Biochemist: The target is holo-[acyl-carrier-protein] synthase from Bacillales. Its site mixes charged and polar side chains with a few hydrophobic ones, across helices and loops. How does a 63-residue minibinder cover the greasy parts while satisfying the charges around them?

The target sequence is: MIYGIGTDLVELKRFQSIDLQRFALRICTKEEIERLPHHPTRFLESLAGRFAAKEAFSKACGTGIGAKLGWLDIEILPNQDGKPVLQIAKQAKMRLFPGKEVHAHVSITHTESYAMAMVVLEEIHNHS

The starting binder is: NEEELMRRTIEYFRQFHKALDANRGEEARRVLDDFRAFVEKNKYGAAFLEMMEERLAKYEAEQ

Co-folded model of the target and the binder:
């Protein structure tokens, strides 16, 4: 069952005028940082995509980033095929979805000017 | 070039946290000292240096 859907679109130009290293440390987990691309253009694109994905997730939850959900509660790492997989910190999951099993699915894309993400939240119902 | 500077910055970051995760504070301190010299020489990685210095200070206060 679909529990929520969120999207976010960000202009890449927005990231060209900020301290990207400080921004990465603010929004990325340790594991995410270790996997960031090293080329400046790809670093910017990856951060913009992750920002869009975490914003999309926060919209899908209906909370936004704030007291119930921080940037570091959301971790996006590639699976064995390189597909982005979104994981939620245990404590945040318990705050957001008490008594429910919710799985997040993420898609991230970009053009030369924009990064876009979509998050679908799926509630899992066990049969008894 | 900047790609190489970032690659090395992330490697210092990885080595630092690996040492702290293993509870090897002296090794983490050596990595941080080397990275500080790298940042001073290259004028690159200041945000990472600030974060690592804060993290180590917190770690040492808890010993």
């Amino acid at each position: 069952m679909i529990y929520g859907i969120g999207t976010d679109l960000v202009e890449l130009k927005r990231f060209q005028s900020i301290d990207l290293q400080r921004f990465a440390l603010r929004i990325c987990t340790k594991e995410e940082i270790e996997r960031l691309p090293h080329h400046p253009t790809r670093f910017l694109e990856s951060l913009a995509g992750r920002f869009a994905a975490k914003e999309a997730f926060s919209k899908a939850c209906g909370t936004g980033i704030g007291a119930k959900l921080g940037w570091l509660d959301i971790e996006i790492l590639p699976n064995q095929d390189g597909k982005p997989v979104l994981q939620i910190a245990k404590q945040a999951k318990m705050r957001l979805f008490p008594g429910k099993e919710v799985h997040a699915h993420v898609s991230i894309t970009h053009t030369e000017s924009y990064a876009m993400a979509m998050v679908v939240l799926e509630e899992i119902h066990n049969h008894s | 070039n900047e790609e190489e500077l970032m690659r090395r910055t992330i490697e210092y970051f990885r080595q630092f946290h690996k040492a702290l995760d293993a509870n090897r504070g002296e090794e983490a301190r050596r990595v941080l000292d080397d990275f500080r010299a790298f940042v001073e020489k290259n004028k690159y990685g200041a945000a990472f240096l600030e974060m690592m210095e804060e993290r180590l200070a917190k770690y040492e206060a808890e010993q």

Structural biologist: It uses its first and third helices and a loop. Binder Met6, Phe13, Phe48 and Met51 together cover target Leu25, Ile33 and Phe43, while binder Asp21 and Glu50 form salt bridges with target Lys30 and Arg22. All structures and binding effects here are computed, and none has been tested experimentally.

Biochemist: What does Met6Trp + Ala47Tyr do to the starting binder?

Structural biologist: It is predicted to be strongly deleterious. Met6, in helix 1, lies against target Gln21, His38 and Phe43, and Ala47, in helix 3, against target Gln21 and Arg22. With both enlarged, no reliable binding arrangement emerges. Crowding is plausible, though either change could be responsible.

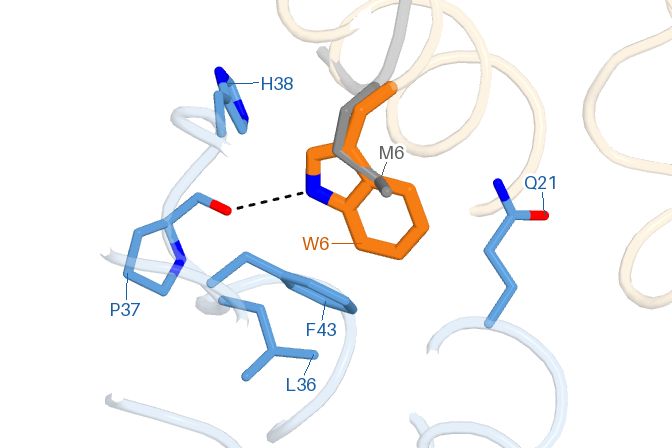
Met6Trp near target Gln21, His38 and Phe43, with the old side chain gray, the new one orange and target residues blue. These views use one predicted model apiece and draw its polar contacts as dashes; some don't hold up in repeat predictions, and the text doesn't count them.

Biochemist: And Arg14Lys?

Structural biologist: That is predicted to destabilize the complex, so the starting design stays. Both side chains reach from helix 1 to target Glu34, but the binder shifts with lysine. Arginine's broader guanidinium group may suit this arrangement better, although the contacts don't settle it.

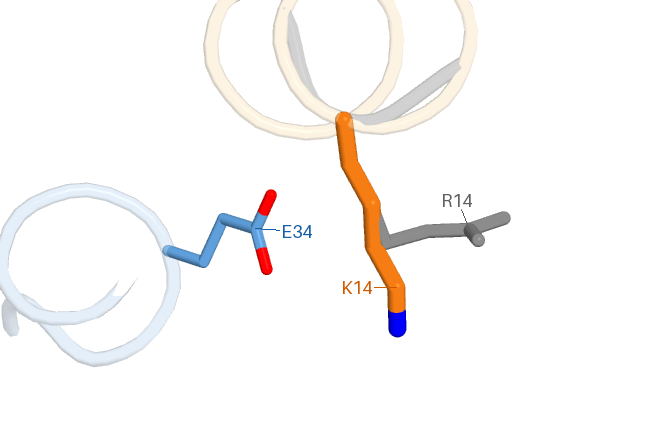
Arg14Lys beside target Glu34.

Biochemist: How does His17Glu + Leu56Phe fare?

Structural biologist: The pair is predicted to be beneficial and becomes the best design so far. Binder position 17, in helix 1, touches target Lys30 before and after, and a carboxylate could complement that positive charge. Position 56, in helix 3, makes no consistent target contact with either residue, so any effect there is probably indirect. Their contributions can't be separated.

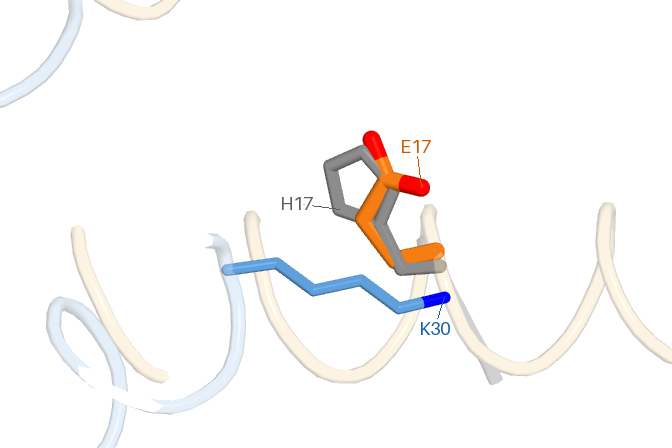
His17Glu beside target Lys30.

Biochemist: Building on that, what about Lys43Gly + Tyr44Ser?

Structural biologist: It is predicted to be deleterious. In the binder's loop, Tyr44 rests against target Gln21 and hydrogen-bonds to it. Serine only grazes that residue, and the binder moves. Lost reach is a likely cause, but glycine at 43, which like the lysine has no lasting target contact, could also loosen the loop.

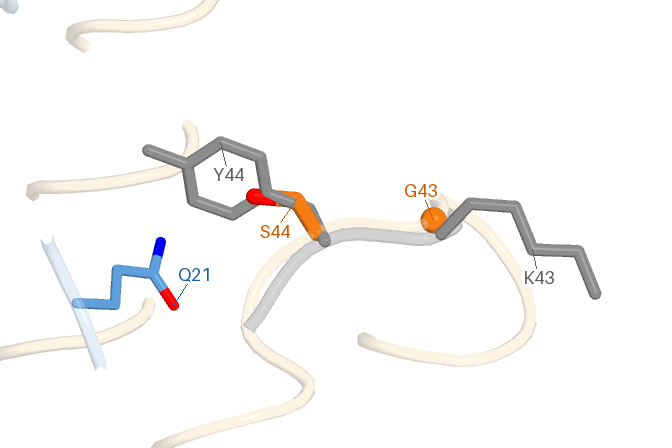
Lys43Gly + Tyr44Ser near target Gln21.

Biochemist: What happens with Glu3His + Met6His?

Structural biologist: These changes are predicted to destabilize the complex severely. Binder Glu3 normally meets target His38 and His39, with Met6 a helical turn along, and the variant has no dependable placement. Two stiff, polar rings may fit poorly against this histidine-bearing loop of the target.

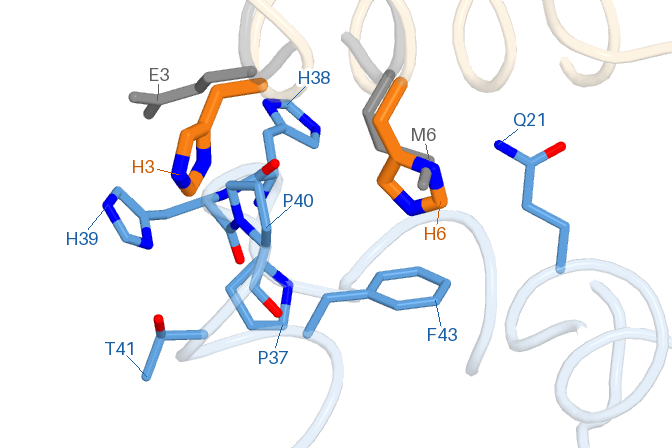
Glu3His + Met6His laid onto the earlier pose, near target His38, His39 and Phe43.

Biochemist: And Ala47Phe by itself?

Structural biologist: It is predicted to be highly deleterious. The alanine's methyl group sits against target Gln21 and Arg22, and with a ring there the binding position becomes uncertain. I infer that helix 3 approaches too closely to accommodate that bulk.

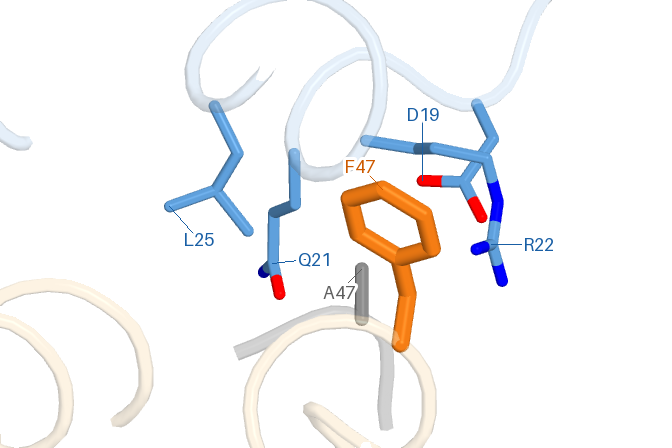
Ala47Phe laid onto the earlier pose, near target Asp19, Gln21, Arg22 and Leu25.

Biochemist: What about Met6Thr?

Structural biologist: This change is predicted to stabilize the complex, and it joins Glu17 and Phe56 in the best design so far. Threonine keeps the contacts with target His38 and Phe43 and gives up the one with Gln21. A compact side chain may let helix 1 settle more comfortably, with less flexibility to lose on binding.

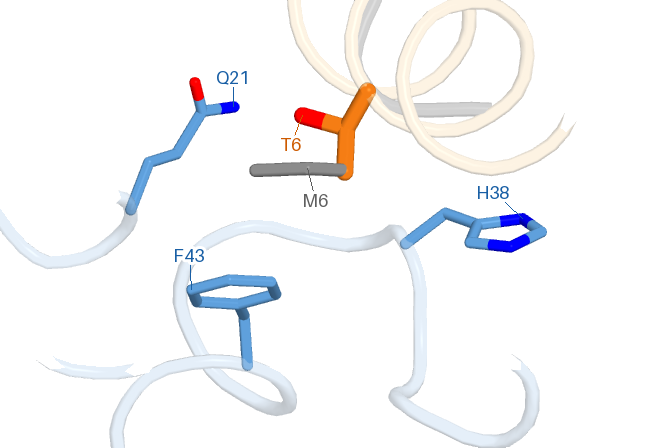
Met6Thr near target Gln21, His38 and Phe43.

Biochemist: How does Glu2Asn + Ala47Ser compare with that?

Structural biologist: It is predicted to be markedly deleterious. Binder Glu2, at the start of helix 1, touches target Pro40, and the variant cannot be placed with confidence. Serine is barely larger than alanine, so bulk is a weak explanation. Its polarity or lower helix preference might matter, as might the loss of Glu2.

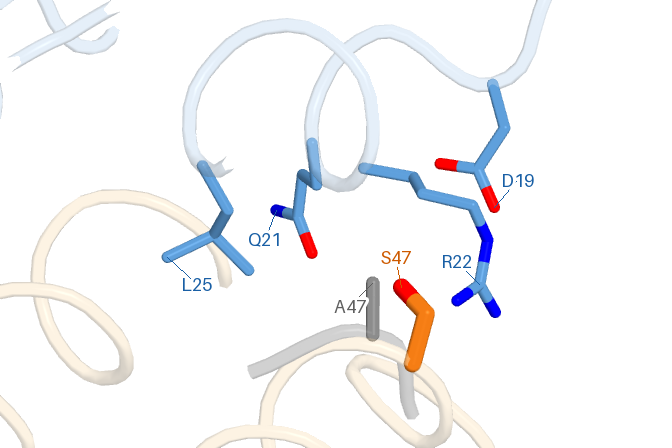
Ala47Ser laid onto the earlier pose, near target Gln21 and Arg22.

Biochemist: And Arg14Lys + Met51Ser?

Structural biologist: Together they are predicted to be beneficial, and both are carried into the best design so far. Binder Lys14 still meets target Glu34, and Ser51, in helix 3, still touches target Leu25.

Biochemist: Does the serine earn the credit, given how Arg14Lys fared alone?

Structural biologist: Possibly, but the binder has gained other changes since then, and Met51Ser never appears alone. With the same partners before and after, the contacts don't explain the gain.

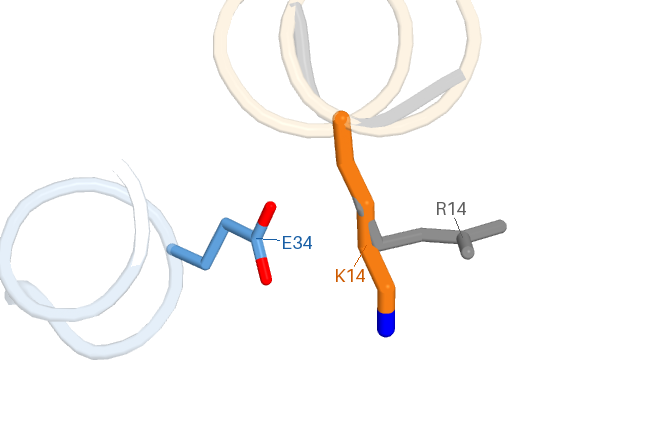
Arg14Lys next to target Glu34.

Biochemist: What does Tyr44Gln + Phe48Asp do?

Structural biologist: It is predicted to destabilize the complex greatly. Binder Phe48, in helix 3, covers target Gln21, Leu25 and Ile33, while Tyr44 also engages Gln21. Without the two rings, no credible docking remains. Aspartate would have to shed water beside hydrophobic residues, a likely cost, though the tyrosine's loss may contribute.

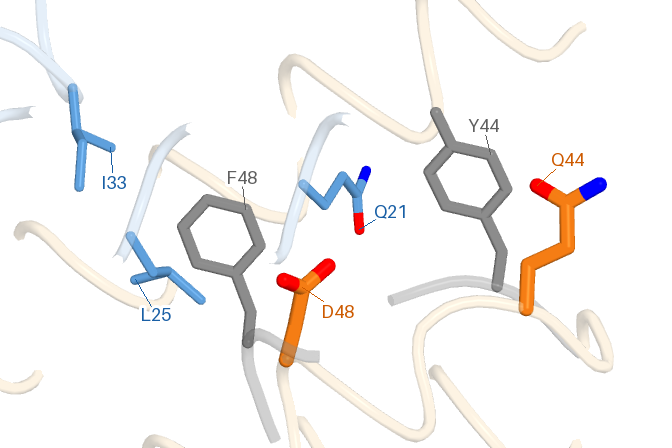
Tyr44Gln + Phe48Asp laid onto the earlier pose, near target Gln21, Leu25 and Ile33.

Biochemist: What about Thr6Phe?

Structural biologist: That one is predicted to be strongly deleterious. Phenylalanine touches target His38 and Phe43 and regains Gln21, but the binder shifts. Touching more residues need not mean fitting better. The space seems to tolerate flexible methionine, prefer compact threonine and resist a rigid ring, which also fits the tryptophan and histidine designs.

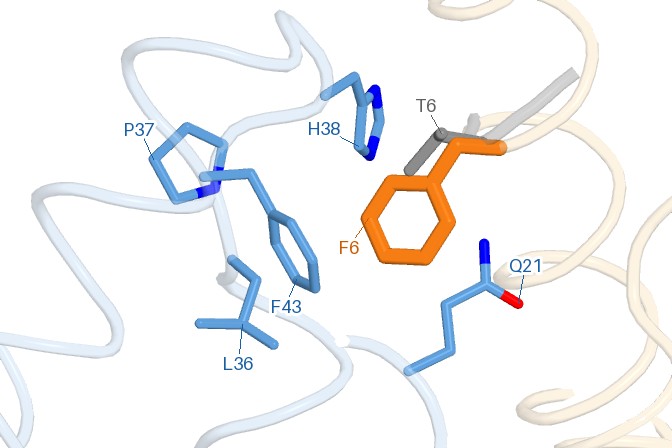
Thr6Phe near target Gln21, His38 and Phe43.

Biochemist: And Lys14Arg + Asp21Glu?

Structural biologist: The combination is predicted to destabilize the complex substantially. Binder Arg14 keeps the contact with target Glu34. Binder Glu21, in helix 1, preserves the salt bridge to target Lys30, but its extra methylene brings it near target Glu31. Repulsion between those carboxylates is a reasonable suspect, although the arginine's part isn't isolated.

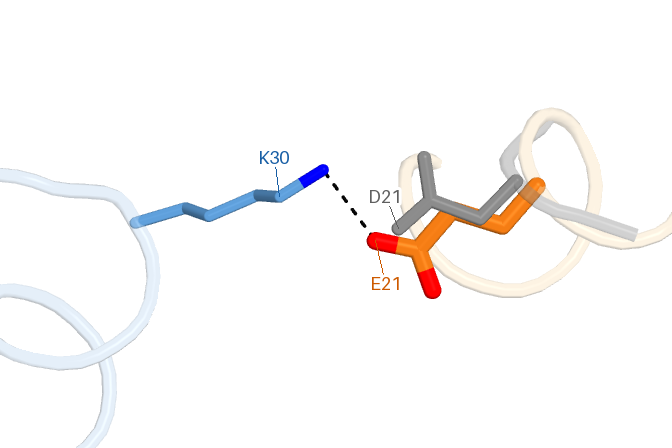
Asp21Glu beside target Lys30.

Biochemist: How about Asp21Tyr?

Structural biologist: On its own, it is predicted to be very deleterious. Tyrosine cannot form the salt bridge to target Lys30, and the binder no longer has a well-defined position. Along with the glutamate design, this suggests that both charge and short length matter here.

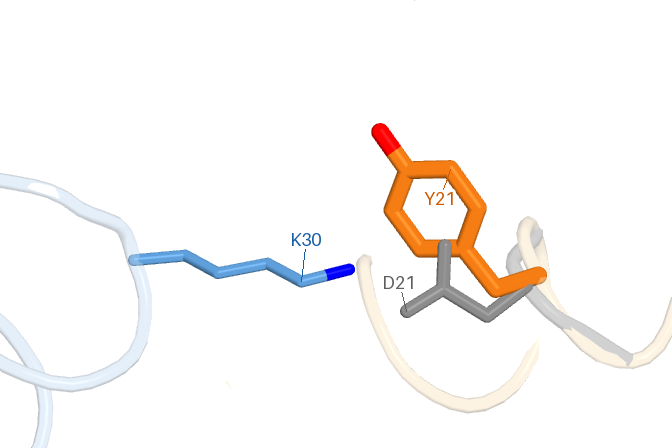
Asp21Tyr laid onto the earlier pose, beside target Lys30.

Biochemist: What is the outcome for Ile10Glu + Ala47Thr?

Structural biologist: The changes are predicted to destabilize the complex sharply. Binder Ile10, in helix 1, lies against target Glu34, so glutamate there could set like charges together. Threonine also adds a branch next to target Gln21 and Arg22. With no trustworthy model of the complex, both explanations remain tentative.

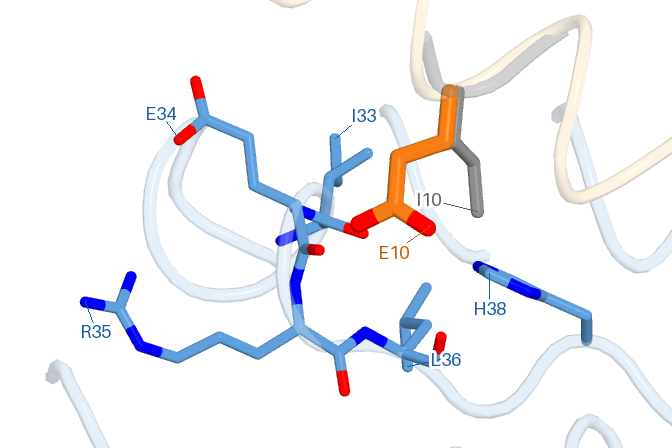
Ile10Glu laid onto the earlier pose, near target Ile33, Glu34 and His38.

Biochemist: And Arg7Gln + Ala47Ile?

Structural biologist: This design is predicted to be heavily deleterious. The binder adopts a different arrangement: position 7, in helix 1, leaves target His38 and only brushes target Gln16, while Ile47 meets target Gln21 and Phe43 in place of Gln21 and Arg22. The larger side chain may displace helix 3, or losing arginine may release helix 1.

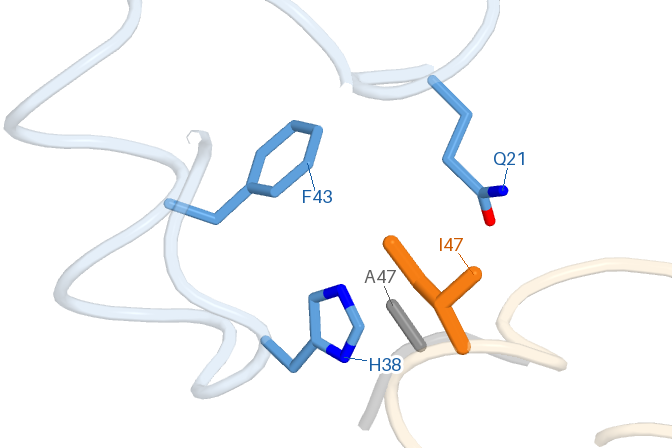
Ala47Ile with the old binder laid onto the new pose, near target Gln21, His38 and Phe43.

Biochemist: What about Glu17Tyr + Phe48Leu?

Structural biologist: It is predicted to destabilize the complex considerably, and no convincing binding mode is found. Tyrosine removes a negative charge beside target Lys30. Leucine remains hydrophobic but may cover target Leu25 and Ile33 less fully than the ring does. Either loss could matter.

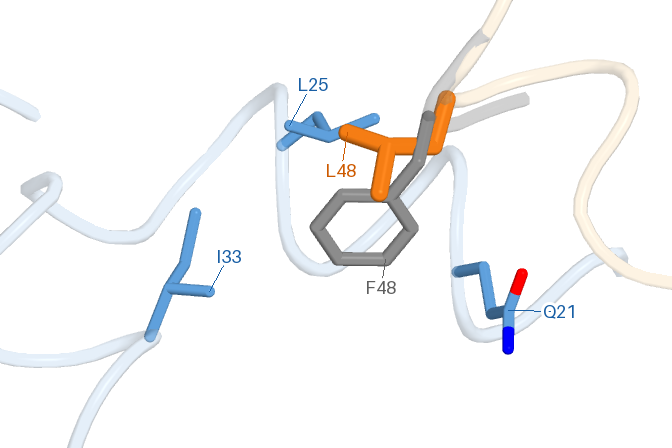
Phe48Leu laid onto the earlier pose, near target Gln21, Leu25 and Ile33.

Biochemist: And Phe13Met + Phe48Tyr?

Structural biologist: These are predicted to be strongly deleterious too. Binder Phe13, in helix 1, by now contacts target Leu25, Lys30 and Ile33, sharing the hydrophobic patch with Phe48. The variant's placement is unresolved. Methionine gives up a flat face and tyrosine adds a hydroxyl that needs a partner, so the patch may be particular about shape and polarity.

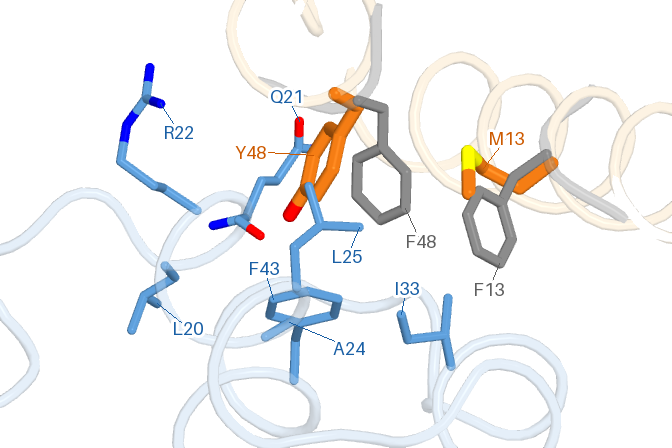
Phe13Met + Phe48Tyr laid onto the earlier pose, near target Gln21, Leu25 and Ile33.

Biochemist: What does Ile10Arg + Glu50Tyr do?

Structural biologist: It is predicted to destabilize the complex to a large degree, leaving the binder without a reliable position. Arginine might seem a match for target Glu34, but it replaces a compact hydrophobic contact. Meanwhile, tyrosine in helix 3 removes binder Glu50's salt bridge to target Arg22. The two costs can't be told apart.

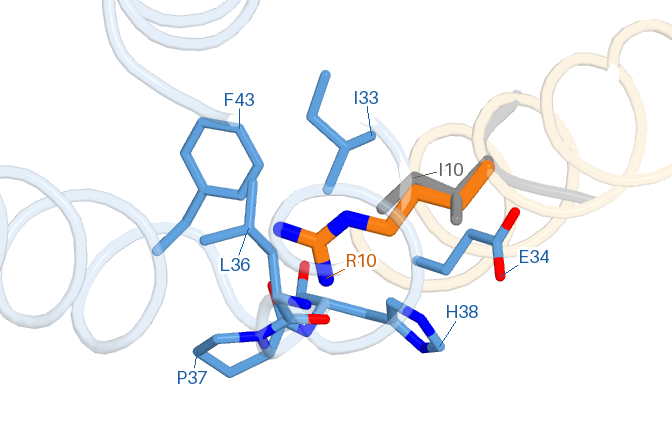
Ile10Arg laid onto the earlier pose, near target Ile33, Glu34 and His38.

Biochemist: Which design is best overall?

Structural biologist: The one carrying Met6Thr + Arg14Lys + His17Glu + Met51Ser + Leu56Phe. It is predicted to be far more stable in complex than the starting binder, and its interface is modeled with confidence.

Its sequence is: NEEELTRRTIEYFKQFEKALDANRGEEARRVLDDFRAFVEKNKYGAAFLESMEERFAKYEAEQ

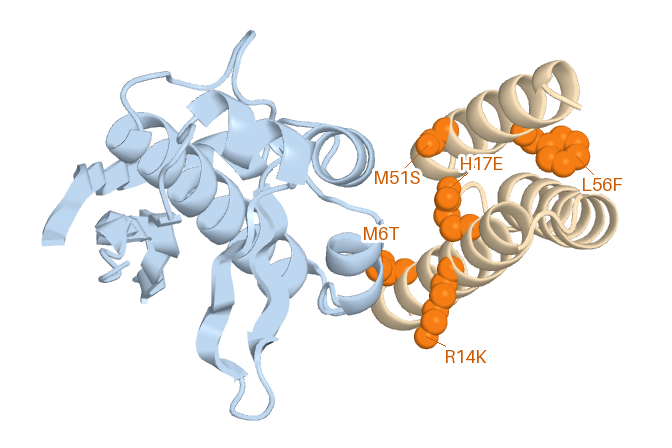
The whole final complex, with the target pale blue, the binder pale orange and side chains that differ from the start as orange spheres.

Biochemist: So what does this target want from a binder?

Structural biologist: The predictions favor binder Phe13 and Phe48 over target Leu25 and Ile33, Ile10 against target Glu34, and Tyr44 hydrogen-bonded to target Gln21. Around these, they favor acids facing the target's positive charges: Glu17 and a short Asp21 at Lys30, and Glu50 at Arg22. Most of those preferences rest on paired changes, as does the support for binder Lys14 and Ser51.

They also favor compact residues at two binder positions: threonine at 6, against target His38 and Phe43, and alanine at 47, where every replacement appears in a design predicted to be much worse. The clearest things to avoid are rings at 6 or 47 and giving up the aspartate at 21. More tentatively, avoid charges at binder positions 10 and 48, and any acid that reaches toward target Glu31.